User: My target is a response regulator from Flavobacteriaceae, possibly a single domain of it.

Target: MTEKTPRILIVEDDYRLATEWQDTLMAKGYHVDTVPSADEANLLLTNNYDYFILDLFHVRNNEFLPDGGIKCIGQIRRYEAIHNKNSLIIAVTGYFRHEKEYLISTDRVAKNLGADFTLEKPVNISSILGIIENGG

Starting nanobody: QVQLQESGGGLVQAGGSLRLSCKASGISGPPLMATWYRQAPGKERELVALILINGFTDTVDSVKGRFTISRDNVQNTVYLEMNNLKPEDTAVYYCNALFFEDLGFYWGQGTQVTVSS

Co-folded model of the target and the binder:
């Protein structure tokens, strides 16, 4: 049996929220790192995380931009295919809306790109803990 | 050098159809995600449709049932089939793609679609 502290990477651009999640998860015995972007997450992929918590699915300027969470899932799964790894990706998602007439579900996008779980906003840490303790 | 080139825009009467193309060059693999956006005069750019590497597609409600996104992996081209066009569809249409091969994120230059009444 491997005595390994589970390793979590939080990708969240809201610093206050990221710190809150990090502190709670560390109190539960996890090793937790936090970065605000997909590009910074990419620099840490060699740290062999067991779990990724991605909260990068935002609407900016009425556009759904794939350079955040979409890119991040792609980076992780590409790394894992090359290095024969299989982590759990939890995506915190929402709906894209423009003037109440447009709706794109980011949870379906995240799942089809390789996220294992999605949580729709608003999310609290207990939902994330439930997935980690039961799913993996 | 990766480039995306849109084509197929033009002037069309309401009720008509157009097919837009977005051809990728300088890269051989398919996009992880490709999207069509549009920007009408005086408005912000908005999402229209997306297609993922696994074939999943989605469209915004305002064009659902009228627009279809698809791709041809042999031609390395993403399409937007636009049917039953309305004057409010008048815009510059842009393709955007994130490629699996280099994880690069690219925009095309845009193609004008004008729908007259």
């Amino acid at each position: 049996m491997t005595e390994k502290t589970p390793r979590i990477l939080i990708v969240e651009d809201d610093y206050r929220l990221a710190t809150e999640w990090q502190d709670t998860l560390m109190a539960k015995g996890y090793h937790v790192d936090t970065v605000p972007s997909a590009d910074e997450a990419n620099l840490l992929l060699t740290n062999n995380y067991d779990y990724f918590i991605l909260d990068l699915f935002h609407v900016r300027n009425n556009e759904f931009l794939p350079d955040g969470g979409i890119k991040c899932i792609g980076q992780i799964r590409r790394y894992e295919a090359i290095h024969n790894k299989n982590s759990l990706i939890i995506a915190v998602t929402g709906y894209f809306r423009h003037e109440k007439e447009y709706l794109i579900s980011t949870d379906r996008v995240a799942k089809n790109l390789g996220a294992d779980f999605t949580l729709e906003k608003p999310v609290n840490i207990s939902s994330i803990l439930g997935i980690i303790e039961n799913g993996g | 050098q990766v480039q995306l080139q849109e084509s197929g825009g033009g002037l069309v009467q309401a009720g008509g159809s157009l097919r837009l193309s977005c051809k990728a060059s300088g890269i051989s693999g398919p996009p992880l995600m490709a999207t069509w956006y549009r920007q009408a005069p005086g408005k912000e750019r908005e999402l229209v449709a997306l297609i993922l590497i696994n074939g999943f597609t989605d469209t915004v409600d305002s064009v659902k049932g009228r627009f279809t996104i698809s791709r041809d992996n042999v031609q390395n081209t993403v399409y937007l089939e636009m049917n039953n066009l309305k004057p409010e569809d008048t815009a510059v249409y842009y393709c955007n793609a994130l490629f699996f091969e280099d994880l690069g994120f690219y925009w095309g230059q845009g193609t004008q679609v004008t729908v007259s009444s």

Where is the site?

Advisor: Structures and binding outcomes here are all computed, never measured. Numbering runs sequentially along each chain.

The site spans two target helices, carrying Ile70 to Arg78 and Arg108 to Leu113, plus nearby loops. The binder's CDR3 meets the first helix and its CDR2 the second. In its framework, Tyr37 hydrogen-bonds to the backbone of target Phe64, and Arg45 pairs with target Glu63.

User: The first step is Leu52Val + Phe56Tyr + Asp58Glu + Leu103Ile. The old residues touch target Val109, Arg108, Ile104 and Arg78, respectively. Before I order it, does it hurt binding?

Advisor: No, it is predicted to help, and becomes the parent for further swaps. Tyr56 takes over target Val109 from position 52, Glu58 reaches target Ser105, and Ile103 only grazes target Lys71. Glutamate's extra length may contribute, though no swap is isolated.

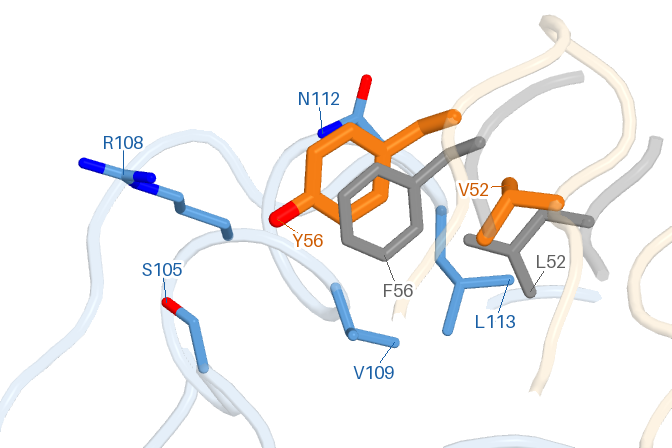
Leu52Val + Phe56Tyr near target Arg108, Val109 and Asn112, with old side chains gray, new ones orange and target residues blue. Here and below, any dashes link polar atoms that lie close in one sampled model; only those that persist from model to model count as bonds in the text.

User: I'm tempted to drop Leu50Met + Thr59Val + Phe100Leu + Glu101Arg. Leu50 rests against target Phe64 and Val109, and Phe100 against Arg78. Would I miss a better binder?

Advisor: No, drop it; predicted binding falls sharply. No reliable pose emerges, though Arg101 might repel target Arg78.

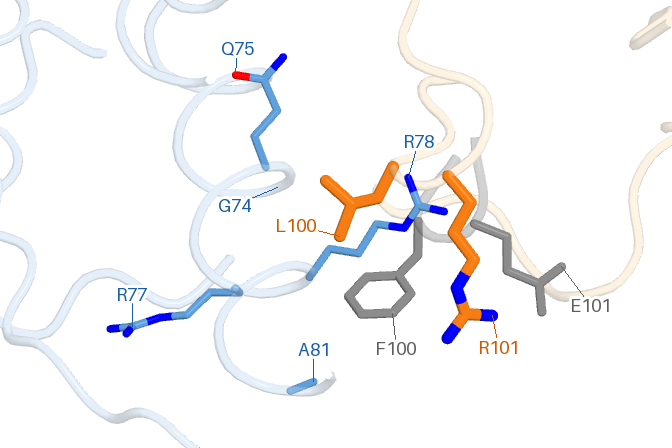
Phe100Leu + Glu101Arg overlaid on the parent's pose, near target Gln75 and Arg78.

User: Assess whether Leu50Trp + Val52Ile + Tyr56Asn + Ile103Tyr gains or loses affinity. The three CDR2 residues currently cover target Phe64 and the second helix.

Advisor: It likely loses a great deal. Its placement is uncertain, but tryptophan may be too bulky for position 50.

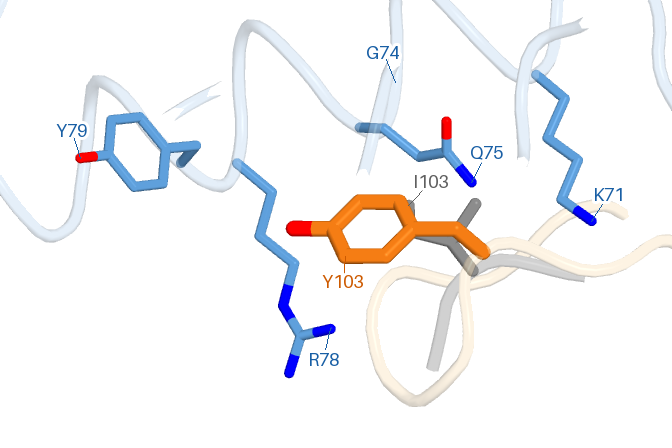
Ile103Tyr overlaid on the parent's pose, near target Lys71, Gln75 and Arg78.

User: Does Val52Leu + Tyr56Phe + Glu58Asp + Phe105Tyr make a stronger partner? Glu58 touches target Ile104 and Ser105, and Phe105 touches target Pro66.

Advisor: No, a weaker one is predicted. Asp58 gains a salt bridge to target Arg108 and Tyr105 a hydrogen bond to target Phe64's backbone, but the Ser105 contact goes. The new polar bonds apparently don't compensate for altered packing.

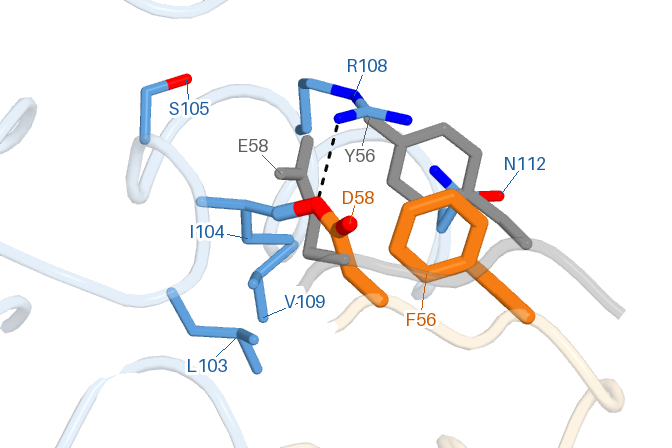
Tyr56Phe + Glu58Asp near target Ile104, Ser105 and Arg108.

User: Does Leu32Tyr + Leu98Pro + Glu101Arg + Phe105Lys help or hurt? Leu32, Leu98 and Phe105 meet target Leu113, Ile70 and Pro66, respectively.

Advisor: It hurts badly in the prediction, leaving no dependable pose. Proline may distort CDR3, and lysine is a poor substitute for a nonpolar ring.

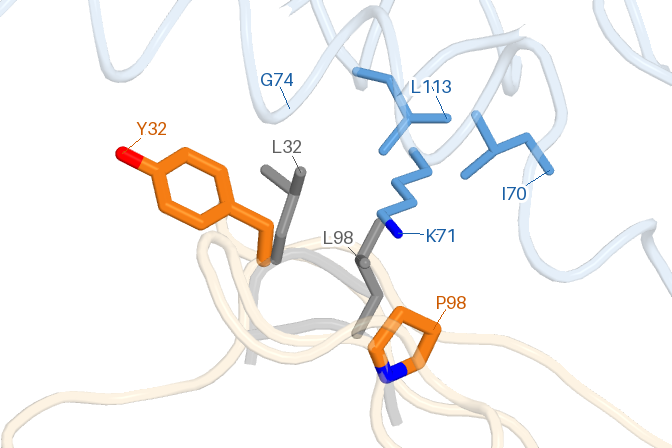
Leu32Tyr + Leu98Pro overlaid on the parent's pose, near target Ile70 and Leu113.

User: Before I order Leu32Asn + Leu50Tyr + Phe100Ile + Ile103Leu, does it hurt? The two old leucines lie against target Leu113 and Phe64, respectively.

Advisor: Yes, predicted binding suffers greatly. The binder can't be placed reliably; polarity at 32 or bulk at 50 may disturb this greasy patch.

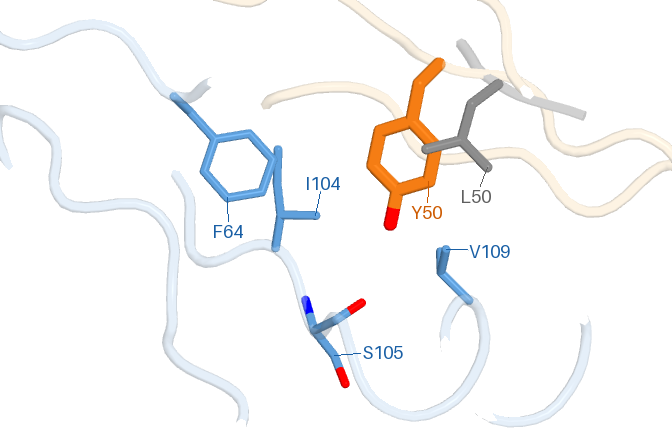
Leu50Tyr near target Phe64, Ile104 and Val109.

User: Would dropping Met33Leu + Ile53Phe + Phe99Ile + Gly104Glu mean missing a better binder? Only Met33 has steady contacts, with target Phe64 and Ile70.

Advisor: Yes, keep it; it is predicted to bind better and becomes the parent. Phe53 reaches target Leu113, Glu104 forms a salt bridge with target Lys71, Leu33 retains target Phe64, and Ile99 makes no lasting contact. Added nonpolar surface and charge pairing could both help.

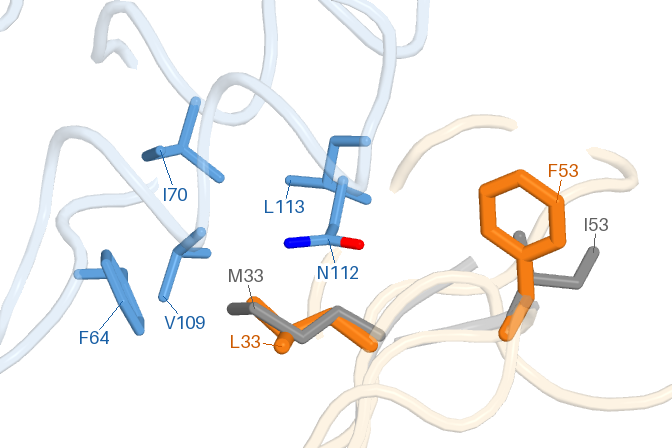
Met33Leu + Ile53Phe near target Phe64, Ile70 and Leu113.

User: Is Leu32Ser + Val52Tyr + Tyr56Phe + Phe105Met likely to gain or lose affinity? Val52 touches target Asn112 and Leu113, and Phe105 touches target Phe64 and Pro66.

Advisor: Likely to lose heavily, with no convincing pose. Tyrosine may crowd position 52, and methionine lacks Phe105's flat face.

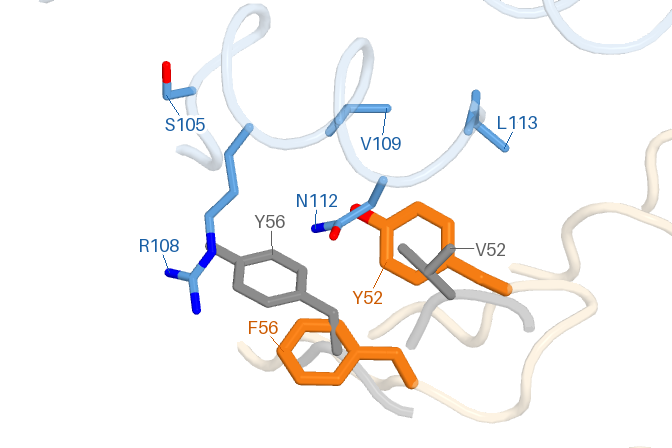
Val52Tyr + Tyr56Phe near target Arg108, Asn112 and Leu113.

User: Could you check whether Asn54Ser + Glu58Met + Leu98Phe + Phe100Leu gives a stronger partner? Asn54 and Glu58 hydrogen-bond to target Asn112 and Ser105, respectively.

Advisor: No, a far weaker one is expected. The geometry is unresolved, but serine may fall short, and methionine can't replace glutamate's hydrogen bonds.

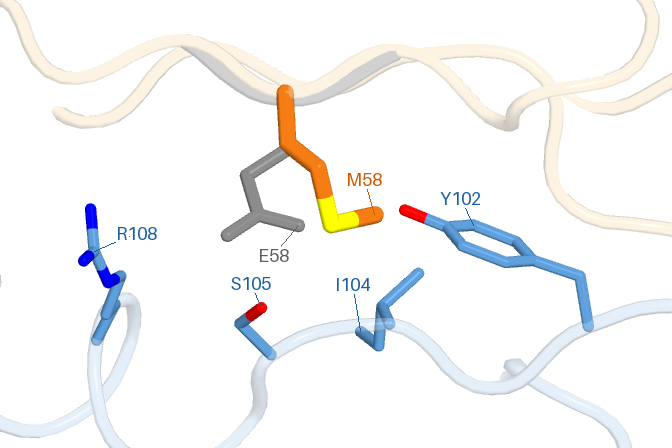
Glu58Met overlaid on the parent's pose, near target Ile104 and Ser105.

User: Does Phe53Gln + Tyr56Leu + Thr59Trp + Ile103Glu help or hurt? Phe53 meets target Leu113, and Ile103 now lies along target Lys71, Gly74, Gln75 and Arg78.

Advisor: It hurts predicted binding severely. Gln53 disengages, Glu103 keeps only target Gln75, and the framework's salt bridge to target Glu63 breaks. Losing nonpolar cover on both helices is a plausible cause.

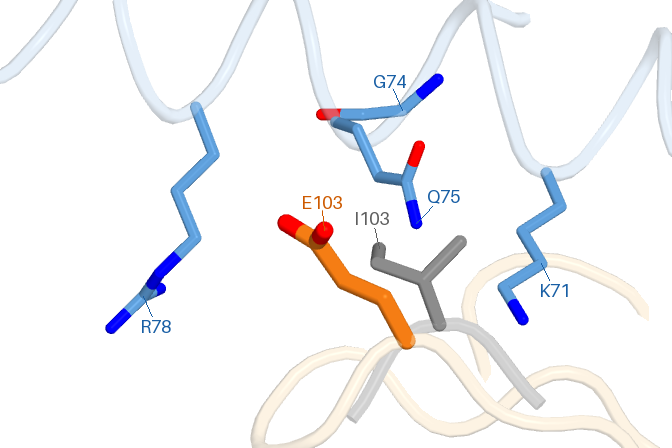
Ile103Glu near target Lys71, Gln75 and Arg78.

User: Before ordering Leu33Phe + Thr35Ser + Phe53Tyr + Leu98Phe, should I expect harm? Leu33 sits on target Phe64, and Leu98 brushes target Ile70.

Advisor: Yes, modelled binding suffers badly. Phe33 moves to target Pro66, Ile70 and Leu113, Phe98 meets target Lys71, and Glu58 loses its hydrogen bonds. The larger rings may unseat the binder.

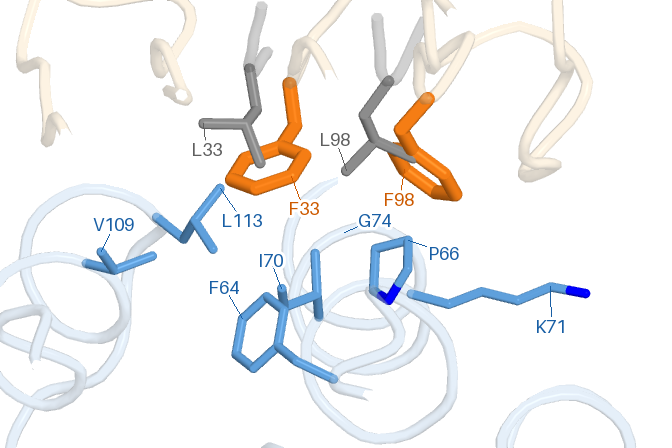
Leu33Phe + Leu98Phe near target Phe64, Ile70 and Lys71.

User: If I skip Leu33Phe + Glu58Thr + Ile103Tyr + Glu104Gln, do I miss a better binder? The old residues engage target Phe64, Ser105, Arg78 and Lys71, respectively.

Advisor: No, computed binding declines steeply. Tyr103 hydrogen-bonds to target Arg78, but the pose shifts, and both salt bridges and the bonds to target Ser105 vanish. Added bulk and lost charge may share the blame.

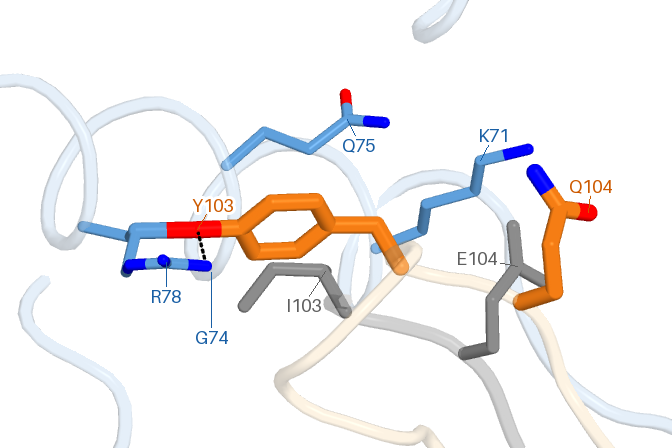
Ile103Tyr + Glu104Gln near target Lys71 and Arg78.

User: Assess the affinity of Phe53Leu + Tyr56His + Phe100Arg + Ile103Val. Phe53 leans on target Leu113, and Phe100 on target Arg78.

Advisor: It is likely to drop. Leu53 loses contact, Arg100 only skims target Arg78, Val103 misses target Lys71, and the bridge to target Glu63 goes. Shorter nonpolar side chains and charge repulsion may explain it.

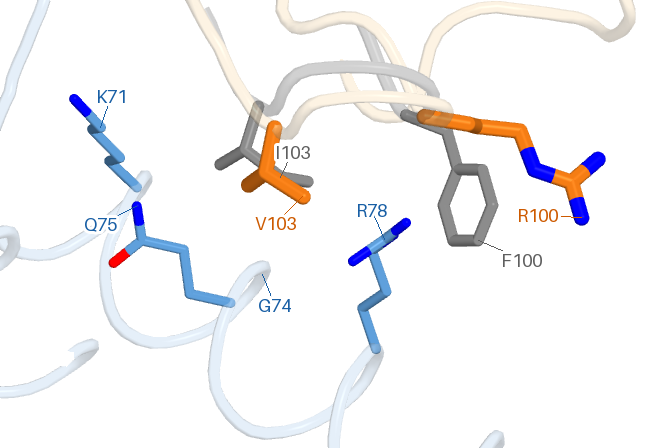
Ile103Val + Phe100Arg near target Lys71, Gln75 and Arg78.

User: Is Leu50Val + Tyr56Phe + Glu58Gln + Phe100Asn a stronger partner than the parent? Leu50 touches target Phe64, Ile104 and Val109, while Glu58 and Phe100 bond to target Ser105 and Arg78.

Advisor: No, an equivalent one is predicted. Val50 keeps only target Ile104, but Gln58 still bonds to target Ser105's backbone, and Asn100's backbone holds target Arg78. Those bonds may suffice.

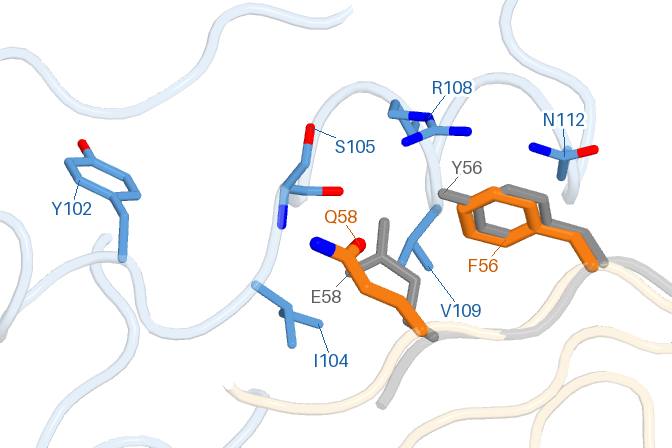
Glu58Gln + Tyr56Phe near target Ser105, Arg108 and Asn112.

User: Does Leu50Val + Phe53Tyr + Tyr56His + Phe100Leu help or hurt? The three old rings cover target Leu113, Arg108, Asn112 and Arg78.

Advisor: Neither, by prediction. Their replacements keep those contacts and Val50 touches target Phe64, so packing seems adequately preserved.

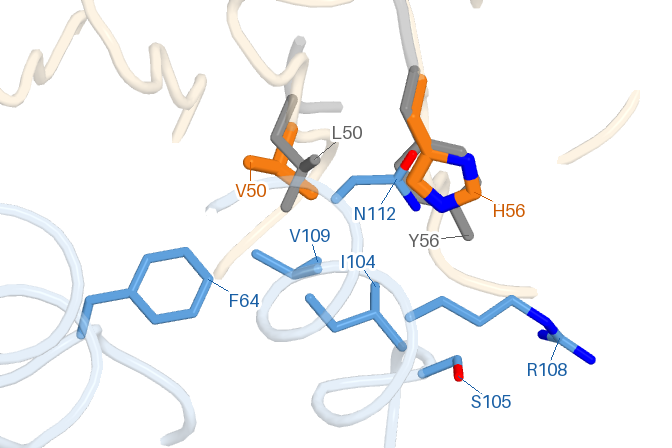
Tyr56His + Leu50Val near target Phe64, Arg108 and Asn112.

User: Before I order Leu50Val + Tyr56Trp + Glu58Ser + Phe105Leu, does it hurt? Glu58 holds target Ser105, and Phe105 spans target Phe64 and Pro66.

Advisor: Yes, predicted binding suffers greatly. Ser58 loses the hydrogen bonds, and neither Val50 nor Leu105 reaches target Phe64. Val50 is tolerated in other combinations, so the other swaps are likelier causes.

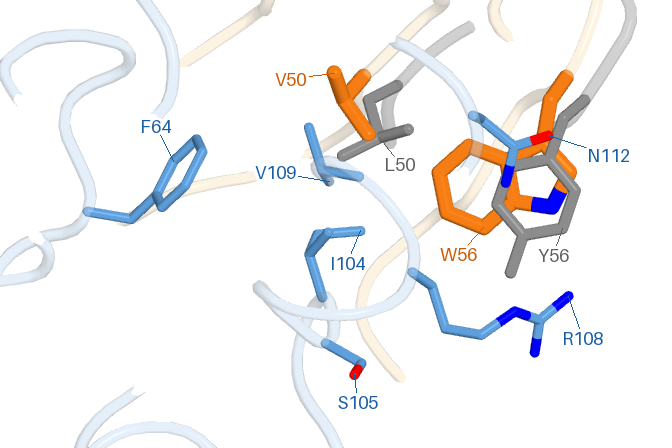
Tyr56Trp + Leu50Val near target Phe64, Ile104 and Arg108.

User: Which design comes out best, and what does this target want?

Advisor: The design from step seven, predicted to bind far better than the start. It carries Leu52Val + Phe56Tyr + Asp58Glu + Leu103Ile and Met33Leu + Ile53Phe + Phe99Ile + Gly104Glu.

Final sequence: QVQLQESGGGLVQAGGSLRLSCKASGISGPPLLATWYRQAPGKERELVALIVFNGYTETVDSVKGRFTISRDNVQNTVYLEMNNLKPEDTAVYYCNALIFEDIEFYWGQGTQVTVSS

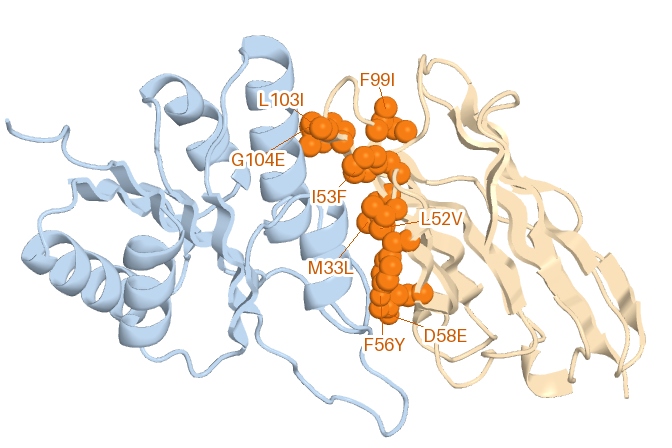
The final complex, with the target pale blue, the binder pale orange and side chains changed from the start as orange spheres.

Because swaps come in groups, individual preferences are inferences. Around target Phe64, the predictions favor moderate aliphatic side chains at binder positions 33 and 50, with Phe105, Tyr37 and Arg45 retained. On the second helix, they favor compact Val52, hydrogen-bonding Asn54 and rings at 53 and 56, with glutamate or glutamine at 58 reaching target Ser105 nearby. On the first, they favor nonpolar Ile103, acidic Glu104 opposite target Lys71, and backbone hydrogen bonds to target Arg78.

They disfavor designs with aromatics at binder position 33 or 50, short side chains at 58, arginine at 100 or 101, or replacements for Leu32, Leu98 or Phe105.